Interviewer: What surface does the binder cover?

Designer: An exposed strand edge and the largely hydrophobic face of a neighbouring helix, on a thioesterase domain-containing protein from the Bacteroidota/Chlorobiota group. All structures and binding outcomes here are computed predictions, not measurements.

Interviewer: The target's sequence is MNEIEQKLKIIEESLTKFKFKVSGRVKFHEVDSYSIVHNLQYFYWLEWARIEYLRQLLSRESGKISIYEFPVMSAHAEIDYFNTASFDDAYEVFTRISFIKNSSFGFENIIRLESGLLLAKASIVLVNINFKTRQPERISDEIRELVRNYEGENVLFID

The starting binder is GRITMAENMPPFHMKVNGRRFLVEILAIEGDQALLRISRITPDGLRPVNEDEYPIRSLMLGVARIVLAPVAADDPSFSN

Modelled complex:
Amino acid sequence: MNEIEQKLKIIEESLTKFKFKVSGRVKFHEVDSYSIVHNLQYFYWLEWARIEYLRQLLSRESGKISIYEFPVMSAHAEIDYFNTASFDDAYEVFTRISFIKNSSFGFENIIRLESGLLLAKASIVLVNINFKTRQPERISDEIRELVRNYEGENVLFID
Amino acid sequence: GRITMAENMPPFHMKVNGRRFLVEILAIEGDQALLRISRITPDGLRPVNEDEYPIRSLMLGVARIVLAPVAADDPSFSN
């Protein structure tokens, strides 16, 4: 099994850890002149999926936390591209939080066609910041509890 | 007013298909950040871009630069 095939197998096995996905169809304006999705467009899909994940997560508590009450800044992003998508392809973006540290936390994403064809895999590390000072701030116990309840055994807490 | 925050913010790293980039925040003014984007190579840092980007969408701004066709002429792009 070559390196690429081994990576694909690991990614496919990891799908059981994901409880959240968003779905879409490739829109006309998302493709280039060759009718394929530009690699930059996957970053827009990742951002959309991350926002939708956070919106549903933060709304699970009785006090409901607005996304604006959880400001974050990117610290690290990694993406591997495997295949392209074309106009009107149906795709899915799987999203989970894989770890939480003091002020930072990580997302894992898998983008694939509904057919199962893998498009991309991404890992993103975000830092909770104080909006006024722009400094790292500890992720609140309320948010930590929301993540623990939603992700269960699939999230690693690193204190 | 302009605020220099490079000393208080660690550099942002981006990795695209094994290619590594270092993003340094040199200054922040309003909702814009002055970034220096470098390619990390075995020989050291190779400059790619230095410009202002919206602070709330830095990852997308950096992605737009590192995925641009001009970066495809990078010697590391050739076989």
């Amino acid at each position: 099994m070559n390196e690429i095939e081994q990576k694909l197998k690991i990614i496919e096995e990891s799908l059981t850890k994901f409880k959240f996905k968003v779905s879409g169809r490739v829109k006309f304006h998302e493709v280039d002149s060759y009718s394929i999705v530009h690699n930059l467009q996957y970053f827009y899909w990742l951002e959309w999926a991350r926002i939708e994940y956070l919106r549903q997560l933060l709304s699970r508590e009785s006090g409901k936390i607005s996304i604006y009450e959880f400001p974050v800044m990117s610290a690290h992003a990694e993406i591997d591209y495997f295949n392209t998508a074309s106009f009107d392809d149906a795709y899915e973006v799987f999203t989970r939080i894989s770890f939480i540290k003091n002020s930072s936390f990580g997302f894992e994403n898998i983008i694939r066609l509904e057919s199962g064809l893998l498009l991309a895999k991404a890992s993103i590390v975000l830092v909770n910041i104080n909006f006024k000072t722009r400094q790292p701030e500890r992720i609140s116990d309320e948010i930590r509890e929301l993540v623990r309840n939603y992700e269960g055994e699939n999230v690693l807490f690193i204190d | 007013g302009r605020i220099t925050m490079a000393e208080n913010m660690p550099p942002f790293h981006m990795k695209v298909n094994g290619r590594r980039f270092l993003v340094e925040i040199l200054a922040i003014e309003g909702d814009q950040a002055l970034l220096r984007i470098s390619r990390i190579t075995p020989d050291g840092l190779r400059p790619v871009n230095e410009d202002e980007y919206p602070i709330r969408s830095l990852m997308l701004g950096v992605a737009r630069i590192v995925l641009a066709p001009v970066a495809a002429d990078d010697p590391s792009f050739s076989n």

In the binder, loop residue Ile55 grazes target Met73 and Arg134, and helix residue Leu58 grazes Met73. Does I55L with L58N improve or worsen binding?

Designer: It worsens predicted binding, leaving no reliable placement. Asparagine may suit the helix less than leucine, but the replacements cannot be judged separately.

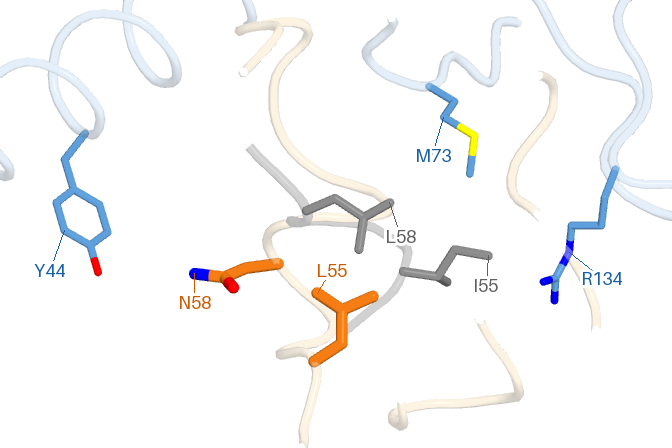
I55L and L58N, laid onto the earlier pose near target Tyr44, Met73 and Arg134, with old side chains gray, new ones orange and target residues blue. Each close-up shows one of several predicted models, with close polar atoms joined by dashes; a bond that most other predictions lack is treated as absent in the text.

Interviewer: Binder Lys15 pairs its strand backbone with target Ala77 and Ile79 and forms a salt bridge with Glu78. Helix residue Met59 rests against target Phe43, Ala77 and Ile124. With K15I and M59Q, does the binder hold differently?

Designer: Yes, it is predicted to lose hold, and its position becomes uncertain. Removing the charge pair could hurt, as could putting an amide in a greasy spot.

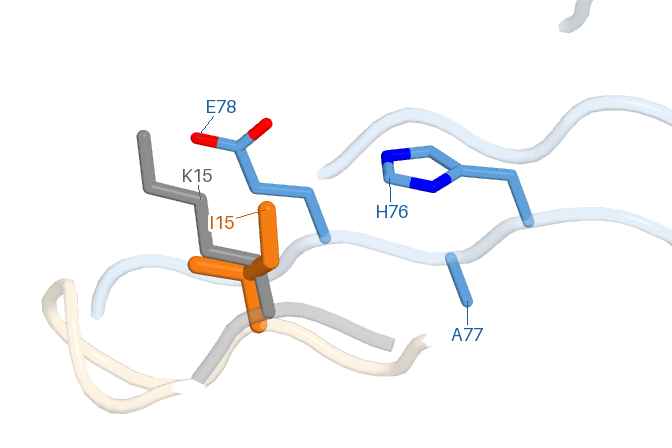
K15I beside target His76, Ala77 and Glu78.

Interviewer: Binder Met14, on that strand, touches target Phe43 and Ala77, while loop residue Arg56 touches target Phe131. True or false: M14Q with R56Q changes binding very little.

Designer: False; predicted binding deteriorates, without a dependable pose. Glutamine may be too polar beside Phe43, though R56Q could also contribute.

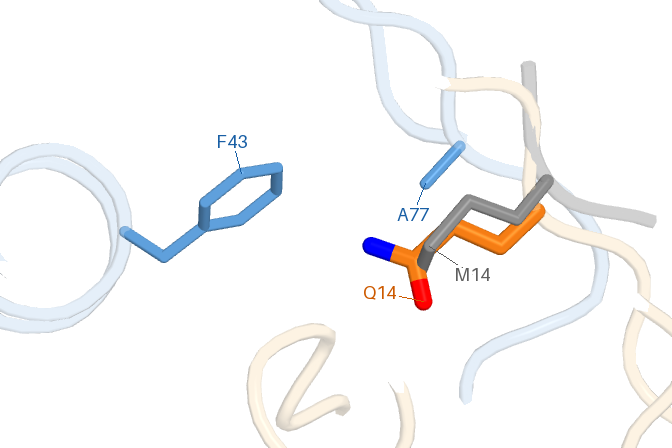
M14Q beside target Phe43 and Ala77.

Interviewer: Ile25, on the binder's second strand, leans on target Met73. Briefly: I25R and binding?

Designer: The prediction improves, making this the running best. Arginine keeps the Met73 contact and adds a hydrogen bond to target Ser74's backbone, probably helped by its long reach and polar tip.

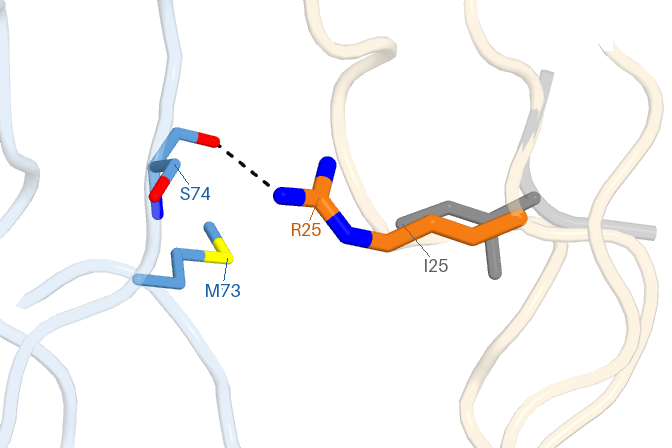
I25R beside target Met73 and Ser74.

Interviewer: K15R alters the partner of target Glu78, and R25A replaces that arginine beside Met73 and Ser74. Is the pair bad news for binding?

Designer: Yes, predicted binding suffers. Binder Arg15 preserves the backbone pairing and salt bridge, whereas Ala25 makes no lasting contact. That points toward the shortened side chain without isolating it.

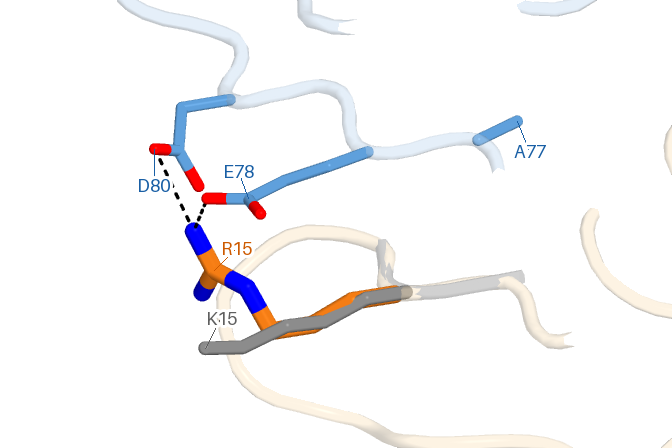
K15R beside target Ala77, Glu78 and Asp80.

Interviewer: Phe12, on the binder's first strand, lies along target Ser74, Ala75, His76 and Ala77. True or false: F12M would cost some binding.

Designer: True, in the prediction. Methionine touches only Ser74 and Ala75, although binder Asn8 gains contact with target Gln135. The ring's broader coverage seems useful in this design.

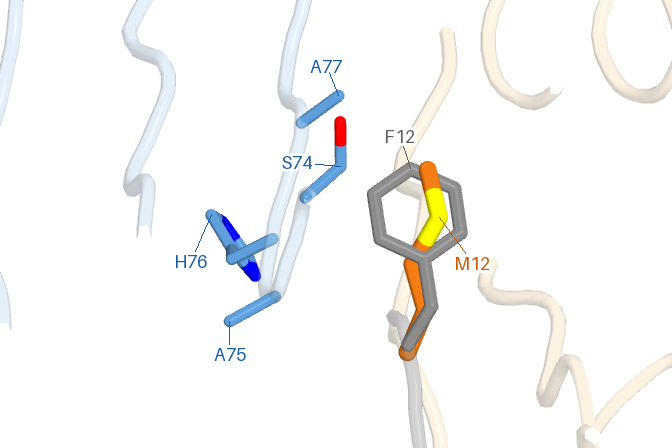
F12M beside target Ser74, Ala75, His76 and Ala77.

Interviewer: Take that same Phe12, and Lys15 with its bridge to target Glu78. Do F12L and K15L improve or worsen binding?

Designer: They greatly worsen predicted binding, and no trustworthy pose emerges. Ring and charge disappear together, so either loss could be responsible.

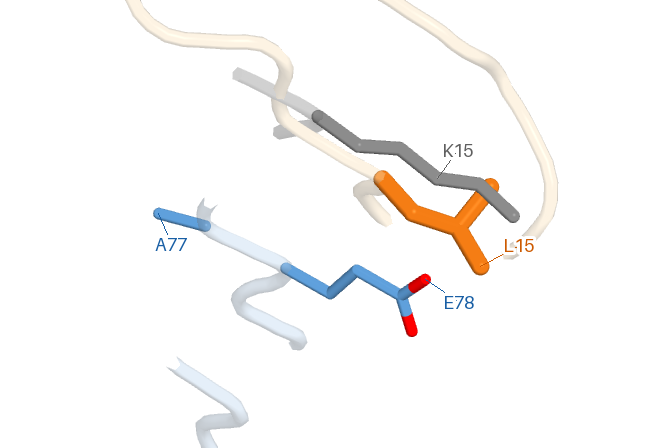
K15L beside target Ala77 and Glu78.

Interviewer: Binder Met9, in a loop, touches target Met73. Leu35, on the third strand, has no regular target contact. Do M9V and L35A change the hold?

Designer: Yes, it is predicted to hold far better, and this becomes the running best. Val9 only brushes Met73, Ala35 stays off the interface, and binder Asn8 meets target Gln135. These contacts hardly explain the gain; smaller side chains might let the binder settle differently.

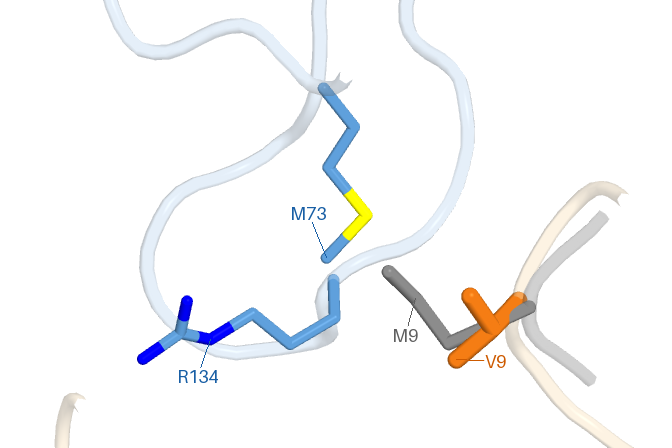
M9V near target Met73 and Arg134.

Interviewer: Phe12 still spans target Ser74 through Ala77. True or false: on this running best, F12M changes binding very little.

Designer: False; predicted binding deteriorates sharply, with no convincing placement. This version also seems to depend on the ring.

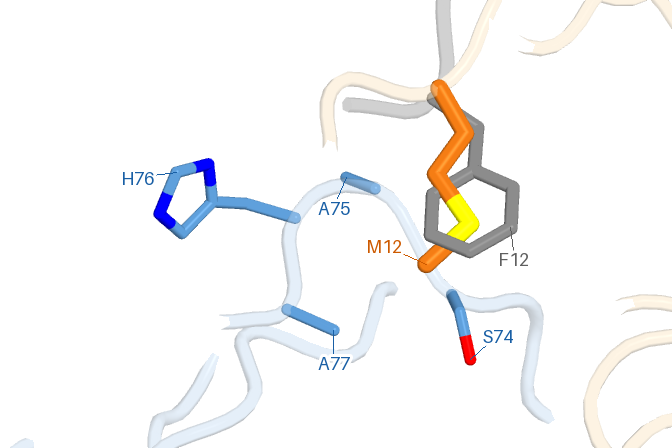
F12M near target Ser74, Ala75, His76 and Ala77.

Interviewer: Leu60, in the binder's helix, sits against target Phe43 and Tyr44. Briefly: L60V and binding?

Designer: Predicted binding is impaired. Valine touches both rings, but it is shorter and less suited to helices, so the fit may be poorer.

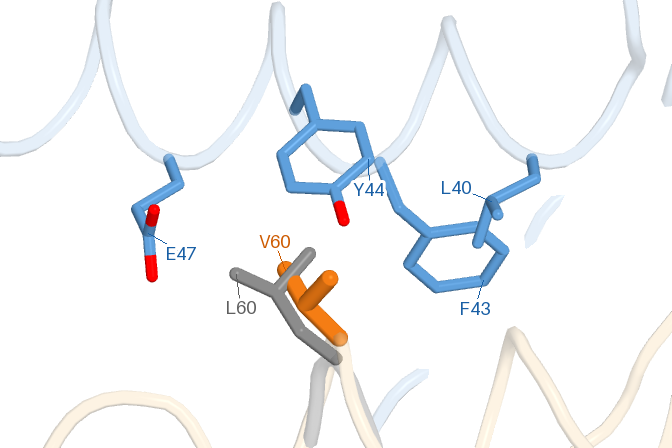
L60V near target Leu40, Phe43, Tyr44 and Glu47.

Interviewer: A6K alters a binder loop residue with no consistent contact, while F12M replaces the ring along target Ser74 through Ala77. Is that bad news?

Designer: Yes, predicted binding suffers badly, and the pose is unresolved. F12M alone does likewise, so the lysine offers no evident rescue.

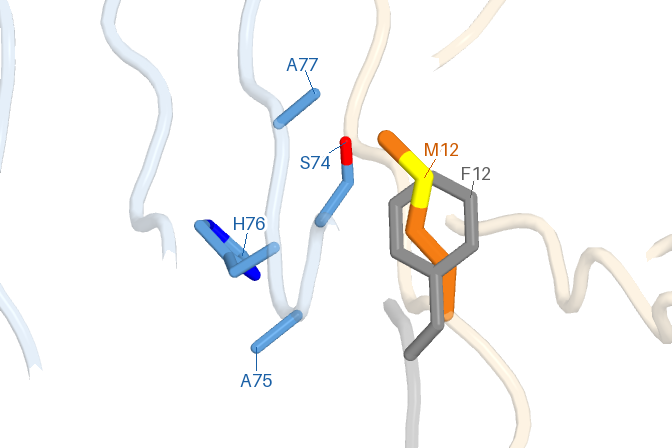
F12M, from the variant with A6K, near target Ser74, Ala75, His76 and Ala77.

Interviewer: Binder Pro69, in the helix, makes no persistent target contact. True or false: P69E, with F12M at that same strand site, would cost binding.

Designer: False; it gains predicted binding and becomes the running best. Met12 touches target Ser74 and Ala75, and binder Phe77 now meets target Asn39 and Tyr81. Since F12M alone fares so poorly, P69E makes the difference, despite staying off the interface. Removing proline may regularize the helix and reposition the tail beyond it.

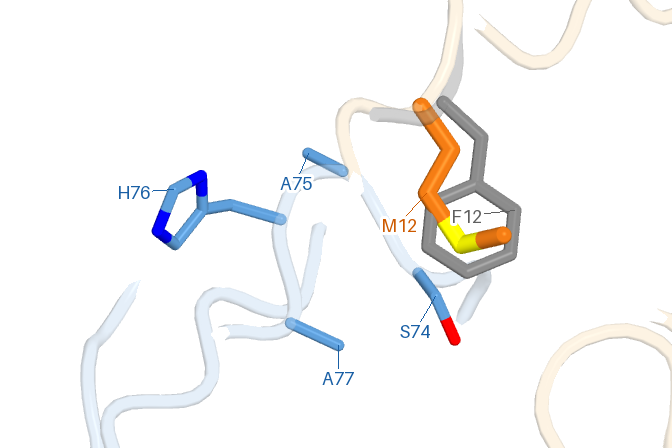
F12M, from the variant with P69E, beside target Ser74, Ala75, His76 and Ala77.

Interviewer: Binder His13 pairs its backbone with target Ala75 and Ala77. Arg56 now touches target Ile67 and Phe131 and hydrogen-bonds to Ile67's backbone. Do H13M and R56W improve or worsen binding?

Designer: Neither; the prediction looks neutral, so the running best stays. Met13 keeps the pairing and touches target His76. Trp56 gives up Ile67 but spreads over target Pro71, Val72, Met73, Ile129, Phe131 and Arg134. Contacts elsewhere come and go, so gains and losses may cancel.

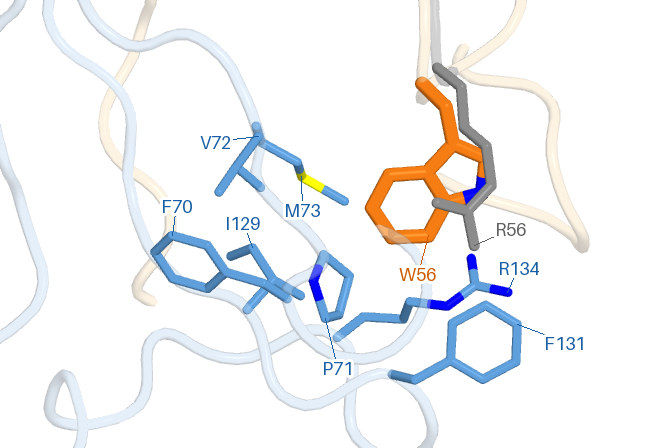
R56W among target Phe70, Pro71, Val72, Met73, Ile129, Phe131 and Arg134.

Interviewer: Binder Arg25 touches target Met73 and bonds to Ser74's backbone. Does R25V change the hold?

Designer: Not really; predicted binding is about the same, and arginine stays. Valine merely skims Met73, and binder Met5 loses that residue. The hydrogen bond that apparently helped earlier seems dispensable in this background.

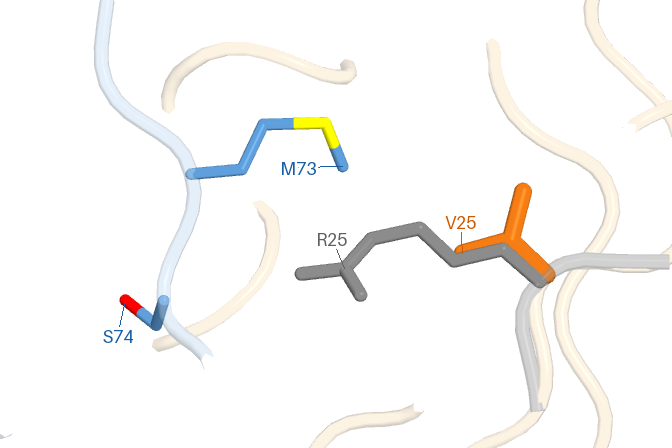
R25V near target Met73 and Ser74.

Interviewer: Glu29, on the binder's second strand, has no stable target contact. True or false: E29D changes binding very little.

Designer: True, as predicted, and it is not kept. Aspartate retains the charge and likewise stays clear of the target.

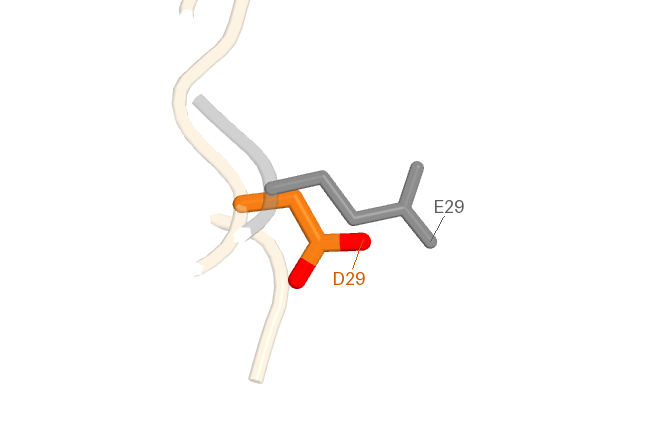
E29D, with no target residue close enough to draw.

Interviewer: Back to binder Leu60, against target Phe43 and Tyr44. Briefly: L60F and binding?

Designer: No clear predicted effect, so leucine stays. Phenylalanine keeps both partners and reaches target Glu47, while binder Met5 loses target Met73. Considering valine too, leucine's size appears sufficient.

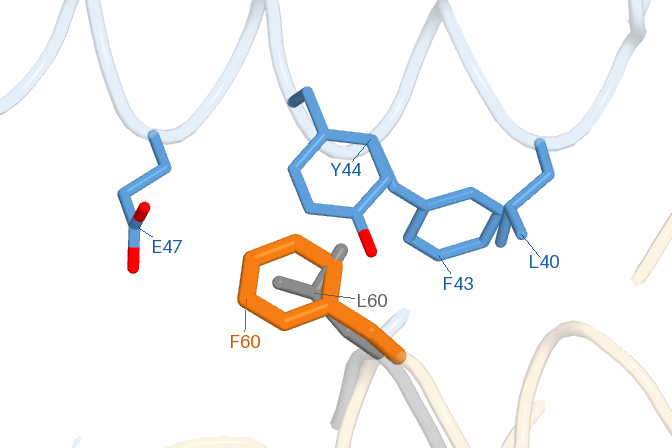
L60F near target Leu40, Phe43, Tyr44 and Glu47.

Interviewer: Asn79, at the binder's tail end, makes a backbone hydrogen bond with target Asn39. Is N79Q bad news?

Designer: No, the prediction is neutral, and asparagine stays. The bond survives, presumably because it needs no particular side chain. Binder Ile28 gains a hydrogen bond involving the backbone with target Arg134, without evident benefit.

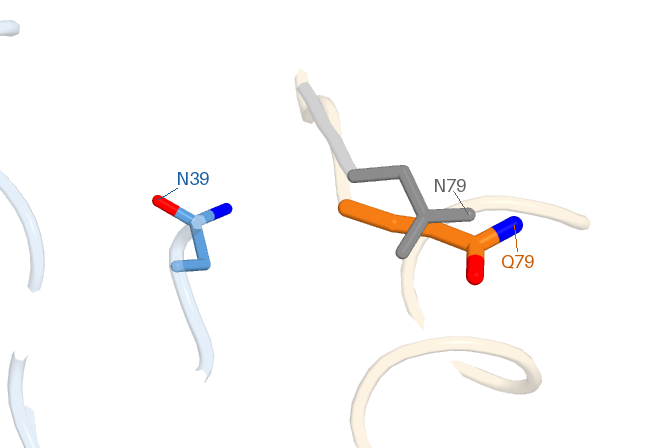
N79Q beside target Asn39.

Interviewer: Which design is best overall?

Designer: The one carrying I25R, M9V, L35A, F12M and P69E. It is predicted to bind far better than the start, with a confidently modelled interface. Its sequence is GRITMAENVPPMHMKVNGRRFLVERLAIEGDQALARISRITPDGLRPVNEDEYPIRSLMLGVARIVLAEVAADDPSFSN

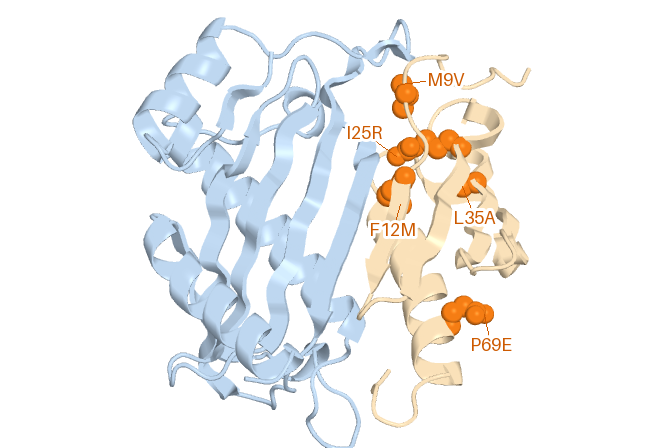
The final complex, with target pale blue, binder pale orange and side chains differing from the start as orange spheres.

Interviewer: What does this target want from a binder?

Designer: The predictions favor a strand, binder residues 13 to 17, pairing with the backbone of target Ala75, Ala77 and Ile79, with a positive side chain at 15 facing Glu78. They favor hydrophobic side chains at binder 14, 59, 60, 63 and 67 around target Phe43, with leucine or phenylalanine at 60. Arginine at 25 suits target Met73 and Ser74, though valine can serve in the final design. Small residues at binder 9 and 35 help as a pair, and glutamate in place of proline at 69 accompanies a tail that reaches target Asn39 and Tyr81.

They argue against valine at 60, and against losing Phe12 while Pro69 remains. Polar residues at 14, 58 or 59 and uncharged ones at 15 also look risky, although each appears only alongside another replacement.